# Designing a minibinder for the acidic face of archease

A tyrosine sits among glutamates and an aspartate on one helix of archease from Dactylosporangium, offering an aromatic surface in the middle of a negatively charged patch. This patch is the target of a 90-residue minibinder.

Target sequence: MPQEGFRRGFRRASGGQGPALISRPAAGYELLPHTADVMLTAWAPTAEACIEEAVRALVACFADVRAARPARMVGFACEPALDDELLVQVLEEAIYLLDTEDVVPVQVAVARTAQGGLAGDFGVIARSDVPLVGPLPKAVTRHGLRFARHSGQWRCQTVIDV

Starting binder: GAEEELYEKYKKQFKKLLKKFMPDLAEEEEKVDENFKELFELFKKDPEAAFEFLVDLFKKAGKFTDLAERYLKFFVRHMVAGYAALKAAQ

The tyrosine is Tyr96, and its acidic neighbors on the target are Glu92, Glu93 and Asp99, with Glu101 and Asp102 farther along. The binder's fifth helix meets this site through Arg70, Tyr71, Phe74, Phe75, Arg77 and His78. Its first helix covers the stretch from Asp99 to Asp102 with Gln13, Lys16 and Lys20.

Every structure and change in binding described here is computed, not measured. Each mutant is made from, and compared with, the best design so far, called the template. At first this is the starting binder.

1. With R70E+H78M applied, predicted binding to the target is greatly reduced. In the template, the binder's Arg70 forms a salt bridge with the target's Glu92, while His78 hydrogen-bonds to Glu93 and rests against Tyr96. The mutant has no reliable bound structure. Facing Glu92 with another acid and removing the hydrogen bond could both hurt, but their effects cannot be separated here.

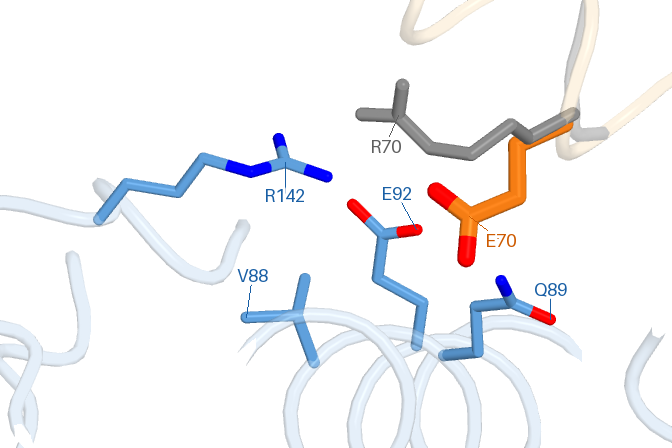
R70E overlaid on the template's pose near target Gln89, Glu92 and Arg142, with the old side chain gray, the new one orange and the target's residues blue. In every panel, a dashed line is a polar contact in that particular model; the description keeps to bonds found in a majority of the models.

2. F75R+R77K is expected to weaken the complex severely. The binder's Phe75 lies against the target's Tyr96 and hydrogen-bonds to it through the backbone, while Arg77 reaches both Glu93 and the backbone of target Ala77. The mutant cannot be placed with confidence. Adding positive charge is evidently not enough on this acidic surface, perhaps because ring packing and arginine's branched tip matter too.

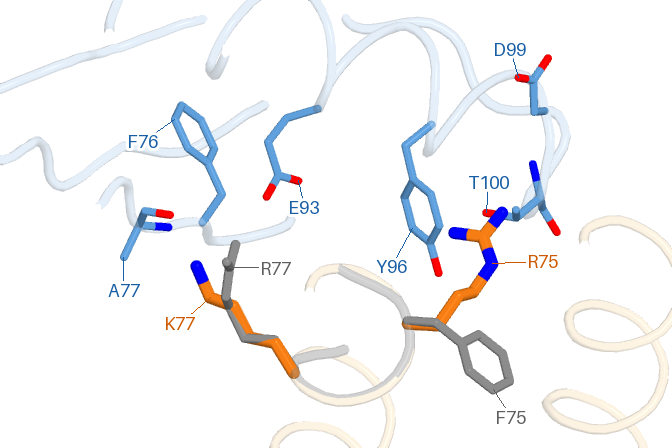
F75R+R77K overlaid on the template's pose, with target Ala77, Glu93 and Tyr96.

3. For the F74L+R77Q mutant, predicted affinity falls relative to the template. The binder's Leu74 still touches the target's Glu93 and Tyr96 but, unlike phenylalanine, misses Glu92. Gln77 only grazes Glu79 and Glu93, giving up arginine's salt bridge and hydrogen bond. The backbone bond from Phe75 to Tyr96 also goes, and new contacts elsewhere apparently do not compensate.

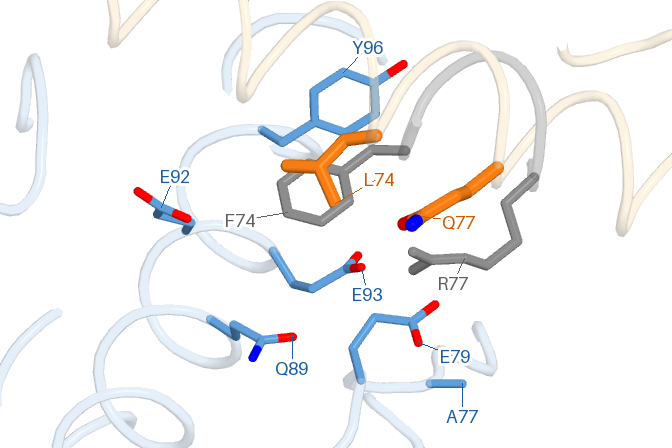
F74L+R77Q beside target Ala77, Glu79, Glu92, Glu93 and Tyr96.

4. The computed outcome of K20Q+R70W is a large loss of binding. The binder's Lys20 normally pairs with the target's Asp99 and hydrogen-bonds to the backbone of Lys138, while Arg70 pairs with Glu92. Both replacements are neutral, so each contacting helix loses a charge that faces an acid. That may be why no convincing complex emerges.

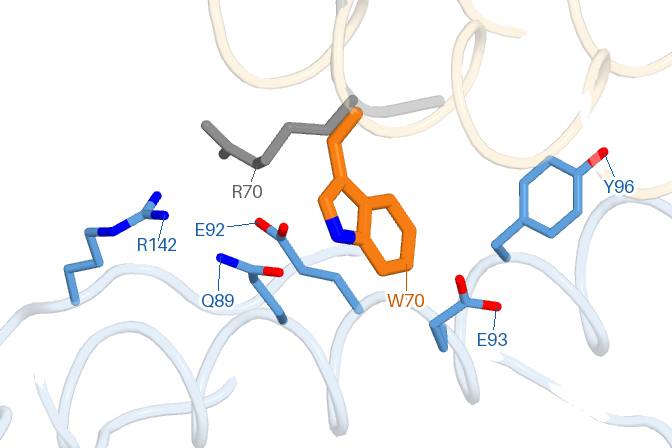
R70W overlaid on the template's pose, near target Glu92, Tyr96 and Arg142.

5. With Y71E, the binder is predicted to hold the target far less avidly. Its Tyr71 lies against the target's Tyr96 and Asp99 and hydrogen-bonds to the latter. The mutant's position on the target is uncertain, but chemistry suggests a double penalty: glutamate removes the aromatic surface and brings a negative charge toward an aspartate.

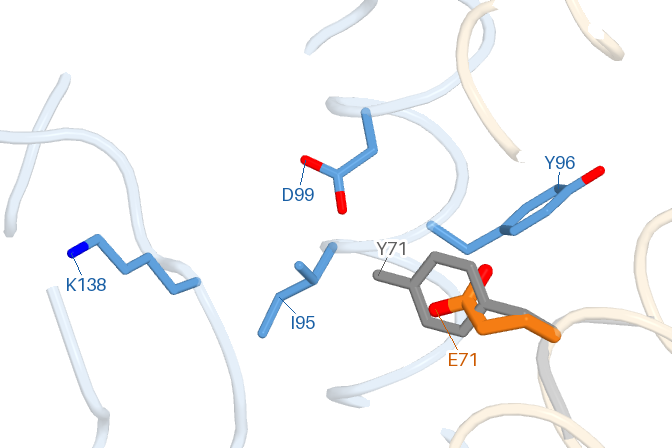
Y71E overlaid on the template's pose, with target Ile95, Tyr96, Asp99 and Lys138.

6. With H78V applied, modelled binding is sharply reduced. No dependable binding arrangement is found. Valine cannot reproduce histidine's hydrogen bond to the target's Glu93, and it offers less surface to Tyr96. Since this is the only mutation, binder position 78 looks like an important part of the interface.

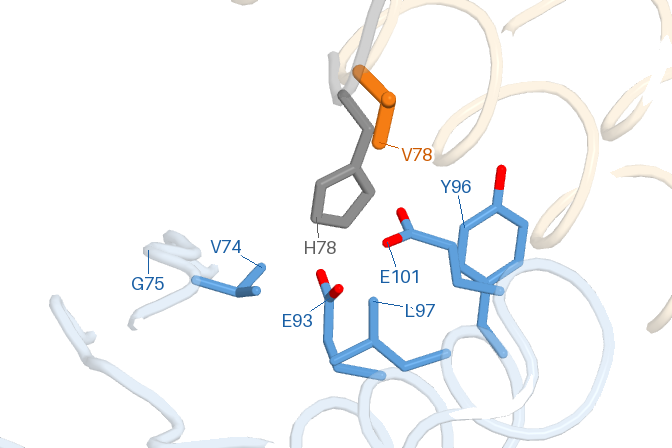
H78V near target Val74, Glu93, Tyr96 and Leu97.

7. F74R is expected to strengthen the complex. The binder's Phe74 rests against the target's Glu92, Glu93 and Tyr96 without balancing either charge. Arg74 keeps contact with Tyr96, forms salt bridges with both glutamates and hydrogen-bonds to the backbone of Gln89. Elsewhere, binder Gln13 gains a hydrogen bond to Glu101. Arginine probably suits this spot because its long stem supplies packing while its tip satisfies the acids. This mutant becomes the template.

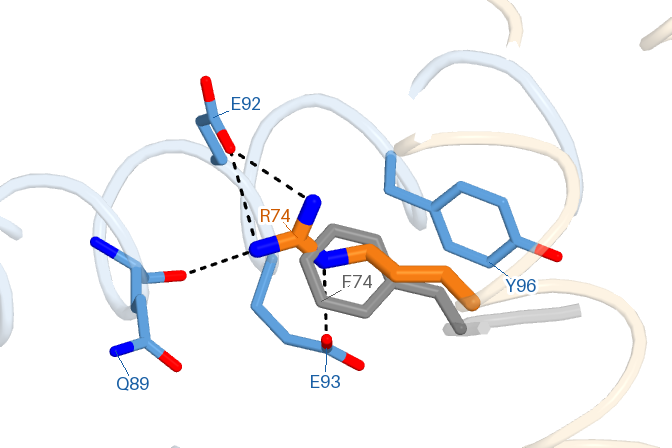
F74R among target Gln89, Glu92, Glu93 and Tyr96.

8. For the H78F mutant, computed affinity drops below that of the new template. Phenylalanine keeps contact with the target's Tyr96 and reaches its hydrophobic Val74 and Leu97, but it cannot hydrogen-bond to Glu93 as histidine does. The binder's Gln13 also loses its contact with Thr100 and its bond to Glu101. The extra nonpolar contact seems not to cover these losses.

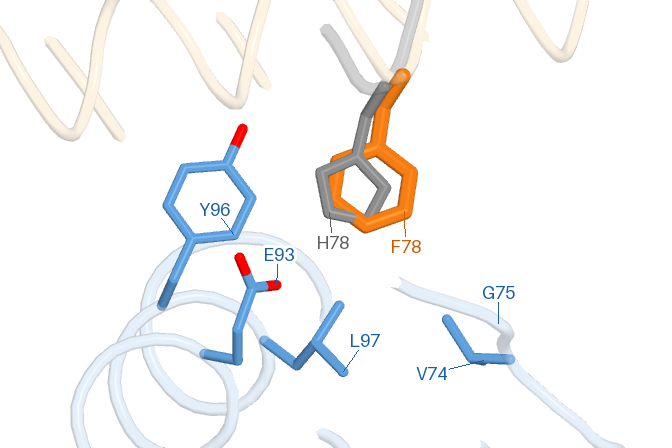
H78F with target Val74, Glu93, Tyr96 and Leu97.

9. The predicted outcome of H78Y is better engagement of the target. Like phenylalanine, the binder's Tyr78 settles against target Val74, Tyr96 and Leu97, and like histidine it hydrogen-bonds to Glu93. Doing both jobs with one side chain likely explains the gain, which comes even though binder Gln13 loses its bond to Glu101. The template now carries F74R+H78Y.

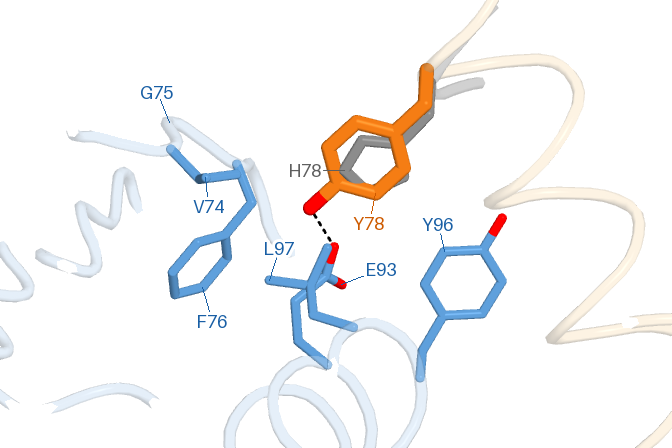
H78Y beside target Val74, Glu93, Tyr96 and Leu97.

10. With Q13N+V80S, the binder is expected to bind more avidly. The shorter Asn13 retains glutamine's contacts with the target's Thr100 and Glu101 and adds a hydrogen bond to Glu101. The binder's Lys9 also gains a salt bridge to Glu101, though it comes close to the positively charged target Arg72. Position 80 makes no consistent target contact as either valine or serine. The contacts point toward Q13N, but neither mutation is tested alone. Both join the template.

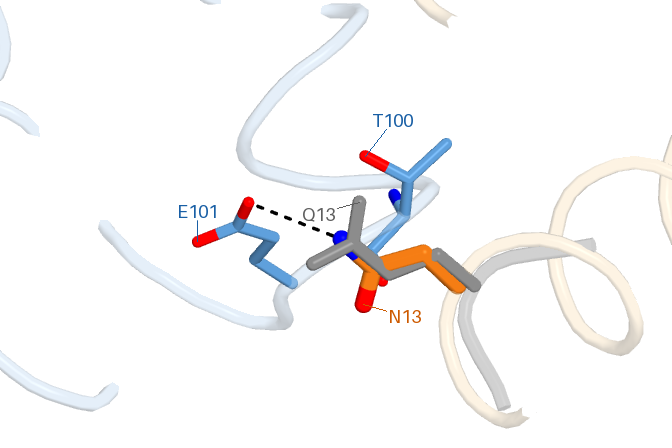
Q13N next to target Thr100 and Glu101.

11. With R74H applied, predicted binding is much weaker. The binder's His74 still touches the target's Tyr96 and hydrogen-bonds to Glu92 and Glu93, but the salt bridges and the bond to the Gln89 backbone are gone. Binder Asn13 also packs less closely against Glu101. Histidine is shorter and usually neutral, which suggests that these glutamates favor a full positive charge over hydrogen bonds alone.

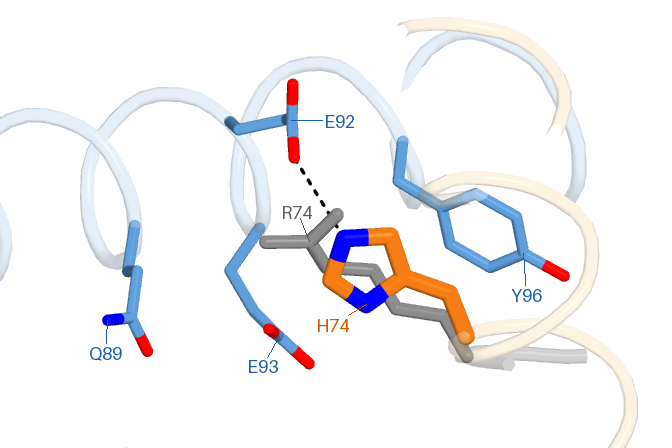
R74H among target Gln89, Glu92, Glu93 and Tyr96.

12. K9L+Y78W is expected to destabilize the complex considerably. The binder's Leu9 loses lysine's salt bridge to the target's Glu101. Trp78 gives up all of tyrosine's contacts and merely brushes Glu101, perhaps because the double ring does not fit the same space. Binder Asn13 also lets go of Glu101, and Arg74 of the Gln89 backbone, while Leu67 picks up a contact with Glu92. Either mutation could contribute to the loss.

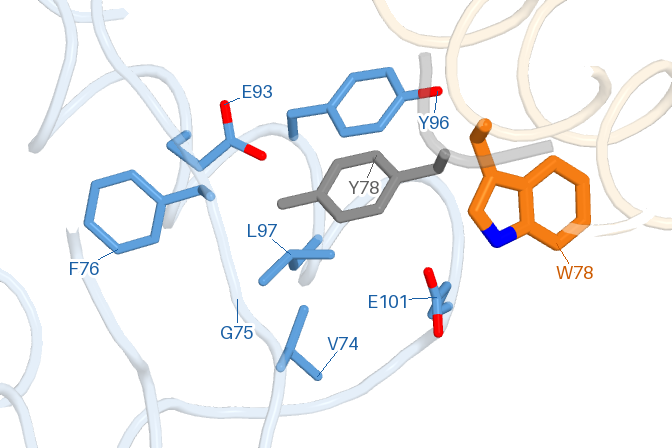
Y78W with target Val74, Glu93, Tyr96, Leu97 and Glu101.

13. For the K20E mutant, modelled affinity falls steeply. The binder's Lys20 serves both the target's Asp99 and the backbone of Lys138, and without it no trustworthy bound structure appears. Glutamate would probably repel the aspartate, and it cannot donate a hydrogen bond as lysine does. The result agrees with K20Q+R70W, which also removes this positive charge.

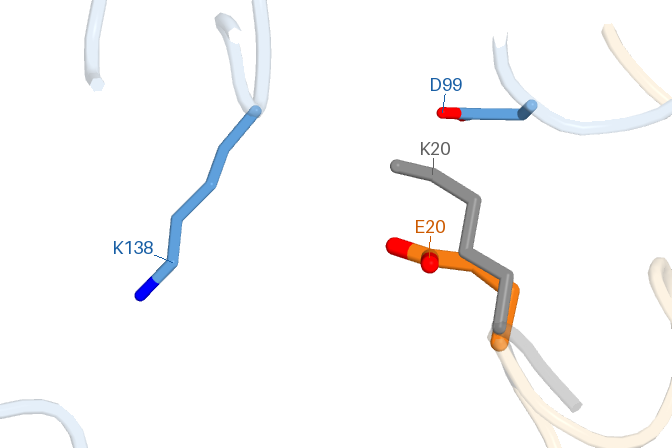
K20E near target Asp99 and Lys138.

14. The outcome of Y78F is a large predicted loss of binding. Only a hydroxyl group is removed, and the ring still lies against the target's Val74, Tyr96 and Leu97. Its contact and hydrogen bond with Glu93 disappear, however, along with binder Arg74's bond to Gln89 and Asn13's packing against Glu101. Together with H78F, this is strong evidence that the hydroxyl matters, possibly by also keeping neighboring contacts aligned.

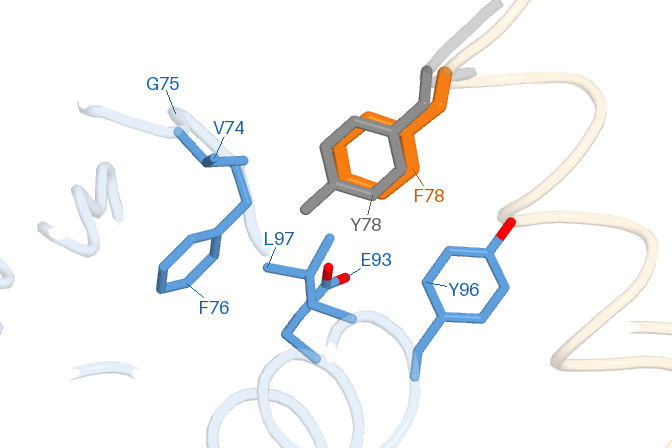
Y78F beside target Val74, Glu93, Tyr96 and Leu97.

15. With R74I+Y78F, the binder is computed to grip the target much less tightly. Its Ile74 touches the target's Glu92, Glu93 and Tyr96, and Phe78 keeps the ring's hydrophobic contacts, yet neither forms a salt bridge or hydrogen bond. Binder Phe75 also trades its backbone bond to Tyr96 for simple contact. Covering the surface appears insufficient, although Y78F is so costly alone that isoleucine's share is unclear.

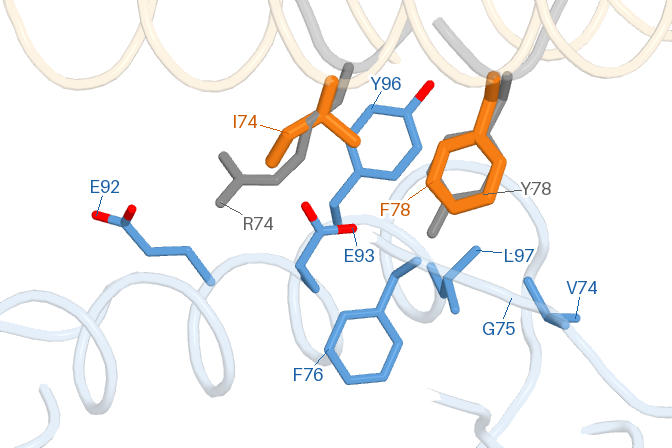
R74I+Y78F with target Val74, Glu92, Glu93, Tyr96 and Leu97.

16. With R70N applied, predicted binding is reduced. The binder's short, neutral Asn70 hardly reaches the target's Glu92, so the salt bridge is lost. Elsewhere, binder Leu67 gains contact with Ala139 and Asn13 loses packing against Glu101. Although Arg70 sits near the target's like-charged Arg142, pairing with Glu92 seems to be worth that repulsion.

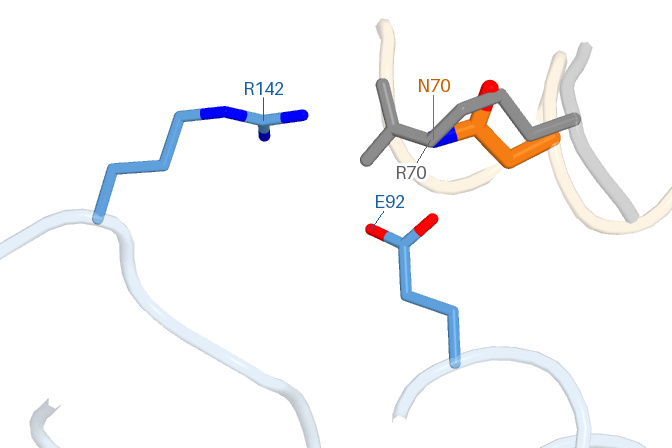
R70N near target Glu92 and Arg142.

17. K16D is expected to weaken the complex greatly. The binder's Asp16 touches the target's Thr100 as lysine does, but the salt bridge to Asp102 is lost, and binder Asn13 no longer packs against Glu101. Reversing the charge next to this run of acidic residues probably turns attraction into repulsion.

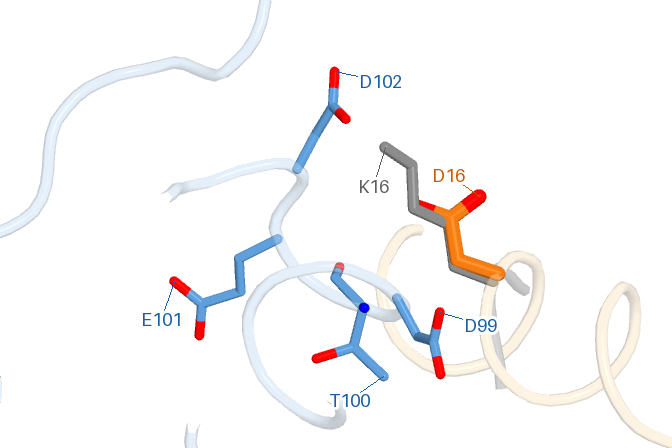
K16D alongside target Asp99, Thr100, Glu101 and Asp102.

18. For the Y78L mutant, predicted affinity falls far below the template's. Leucine retains only the contact with the target's Tyr96, losing Val74, Leu97 and the hydrogen bond to Glu93. On the binder's first helix, Lys9 and Asn13 lose their polar links to Glu101 as well. Leucine seems to lack both the reach and the polar tip that this position calls for.

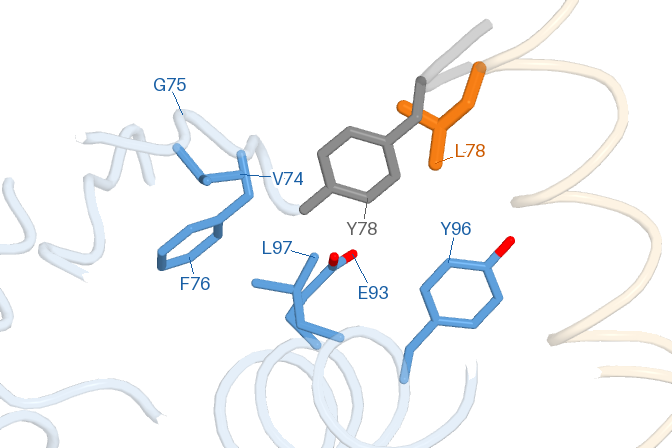
Y78L with target Val74, Glu93, Tyr96 and Leu97.

The best design overall is mutant 10, which carries Q13N+F74R+H78Y+V80S. It is predicted to bind far better than the starting binder, and its interface is modelled with confidence.

Final binder: GAEEELYEKYKKNFKKLLKKFMPDLAEEEEKVDENFKELFELFKKDPEAAFEFLVDLFKKAGKFTDLAERYLKRFVRYMSAGYAALKAAQ

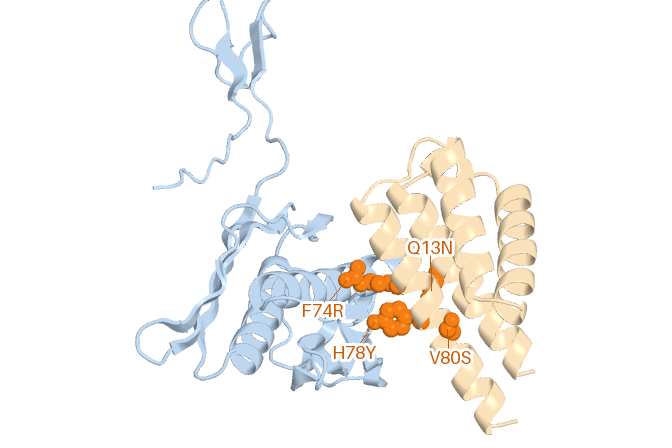
The whole final complex, with the target pale blue, the binder pale orange and the side chains changed by Q13N+F74R+H78Y+V80S as orange spheres.

The predictions favor a binder that packs around the target's Tyr96 while giving the surrounding acids charged or hydrogen-bonding partners. On the binder's fifth helix, that means arginine at 74 to span Glu92 and Glu93, and tyrosine at 78 to cover target Val74 and Leu97 while bonding to Glu93. Tyr71 similarly combines packing with a bond to Asp99, and Arg70 adds a salt bridge to Glu92. Phe75 and Arg77 look worth keeping, though they are only changed in double mutants.

On the first helix, the predictions favor lysines at 16 and 20, facing the target's Asp102 and Asp99. Asn13 and Lys9 provide partners for Glu101, with less direct evidence for each. The changes to avoid are acids at binder positions 16, 20 or 71, neutral replacements for the arginines at 70 and 74, and side chains at 78 that give up the hydrogen bond to Glu93, even when their hydrophobic packing is preserved.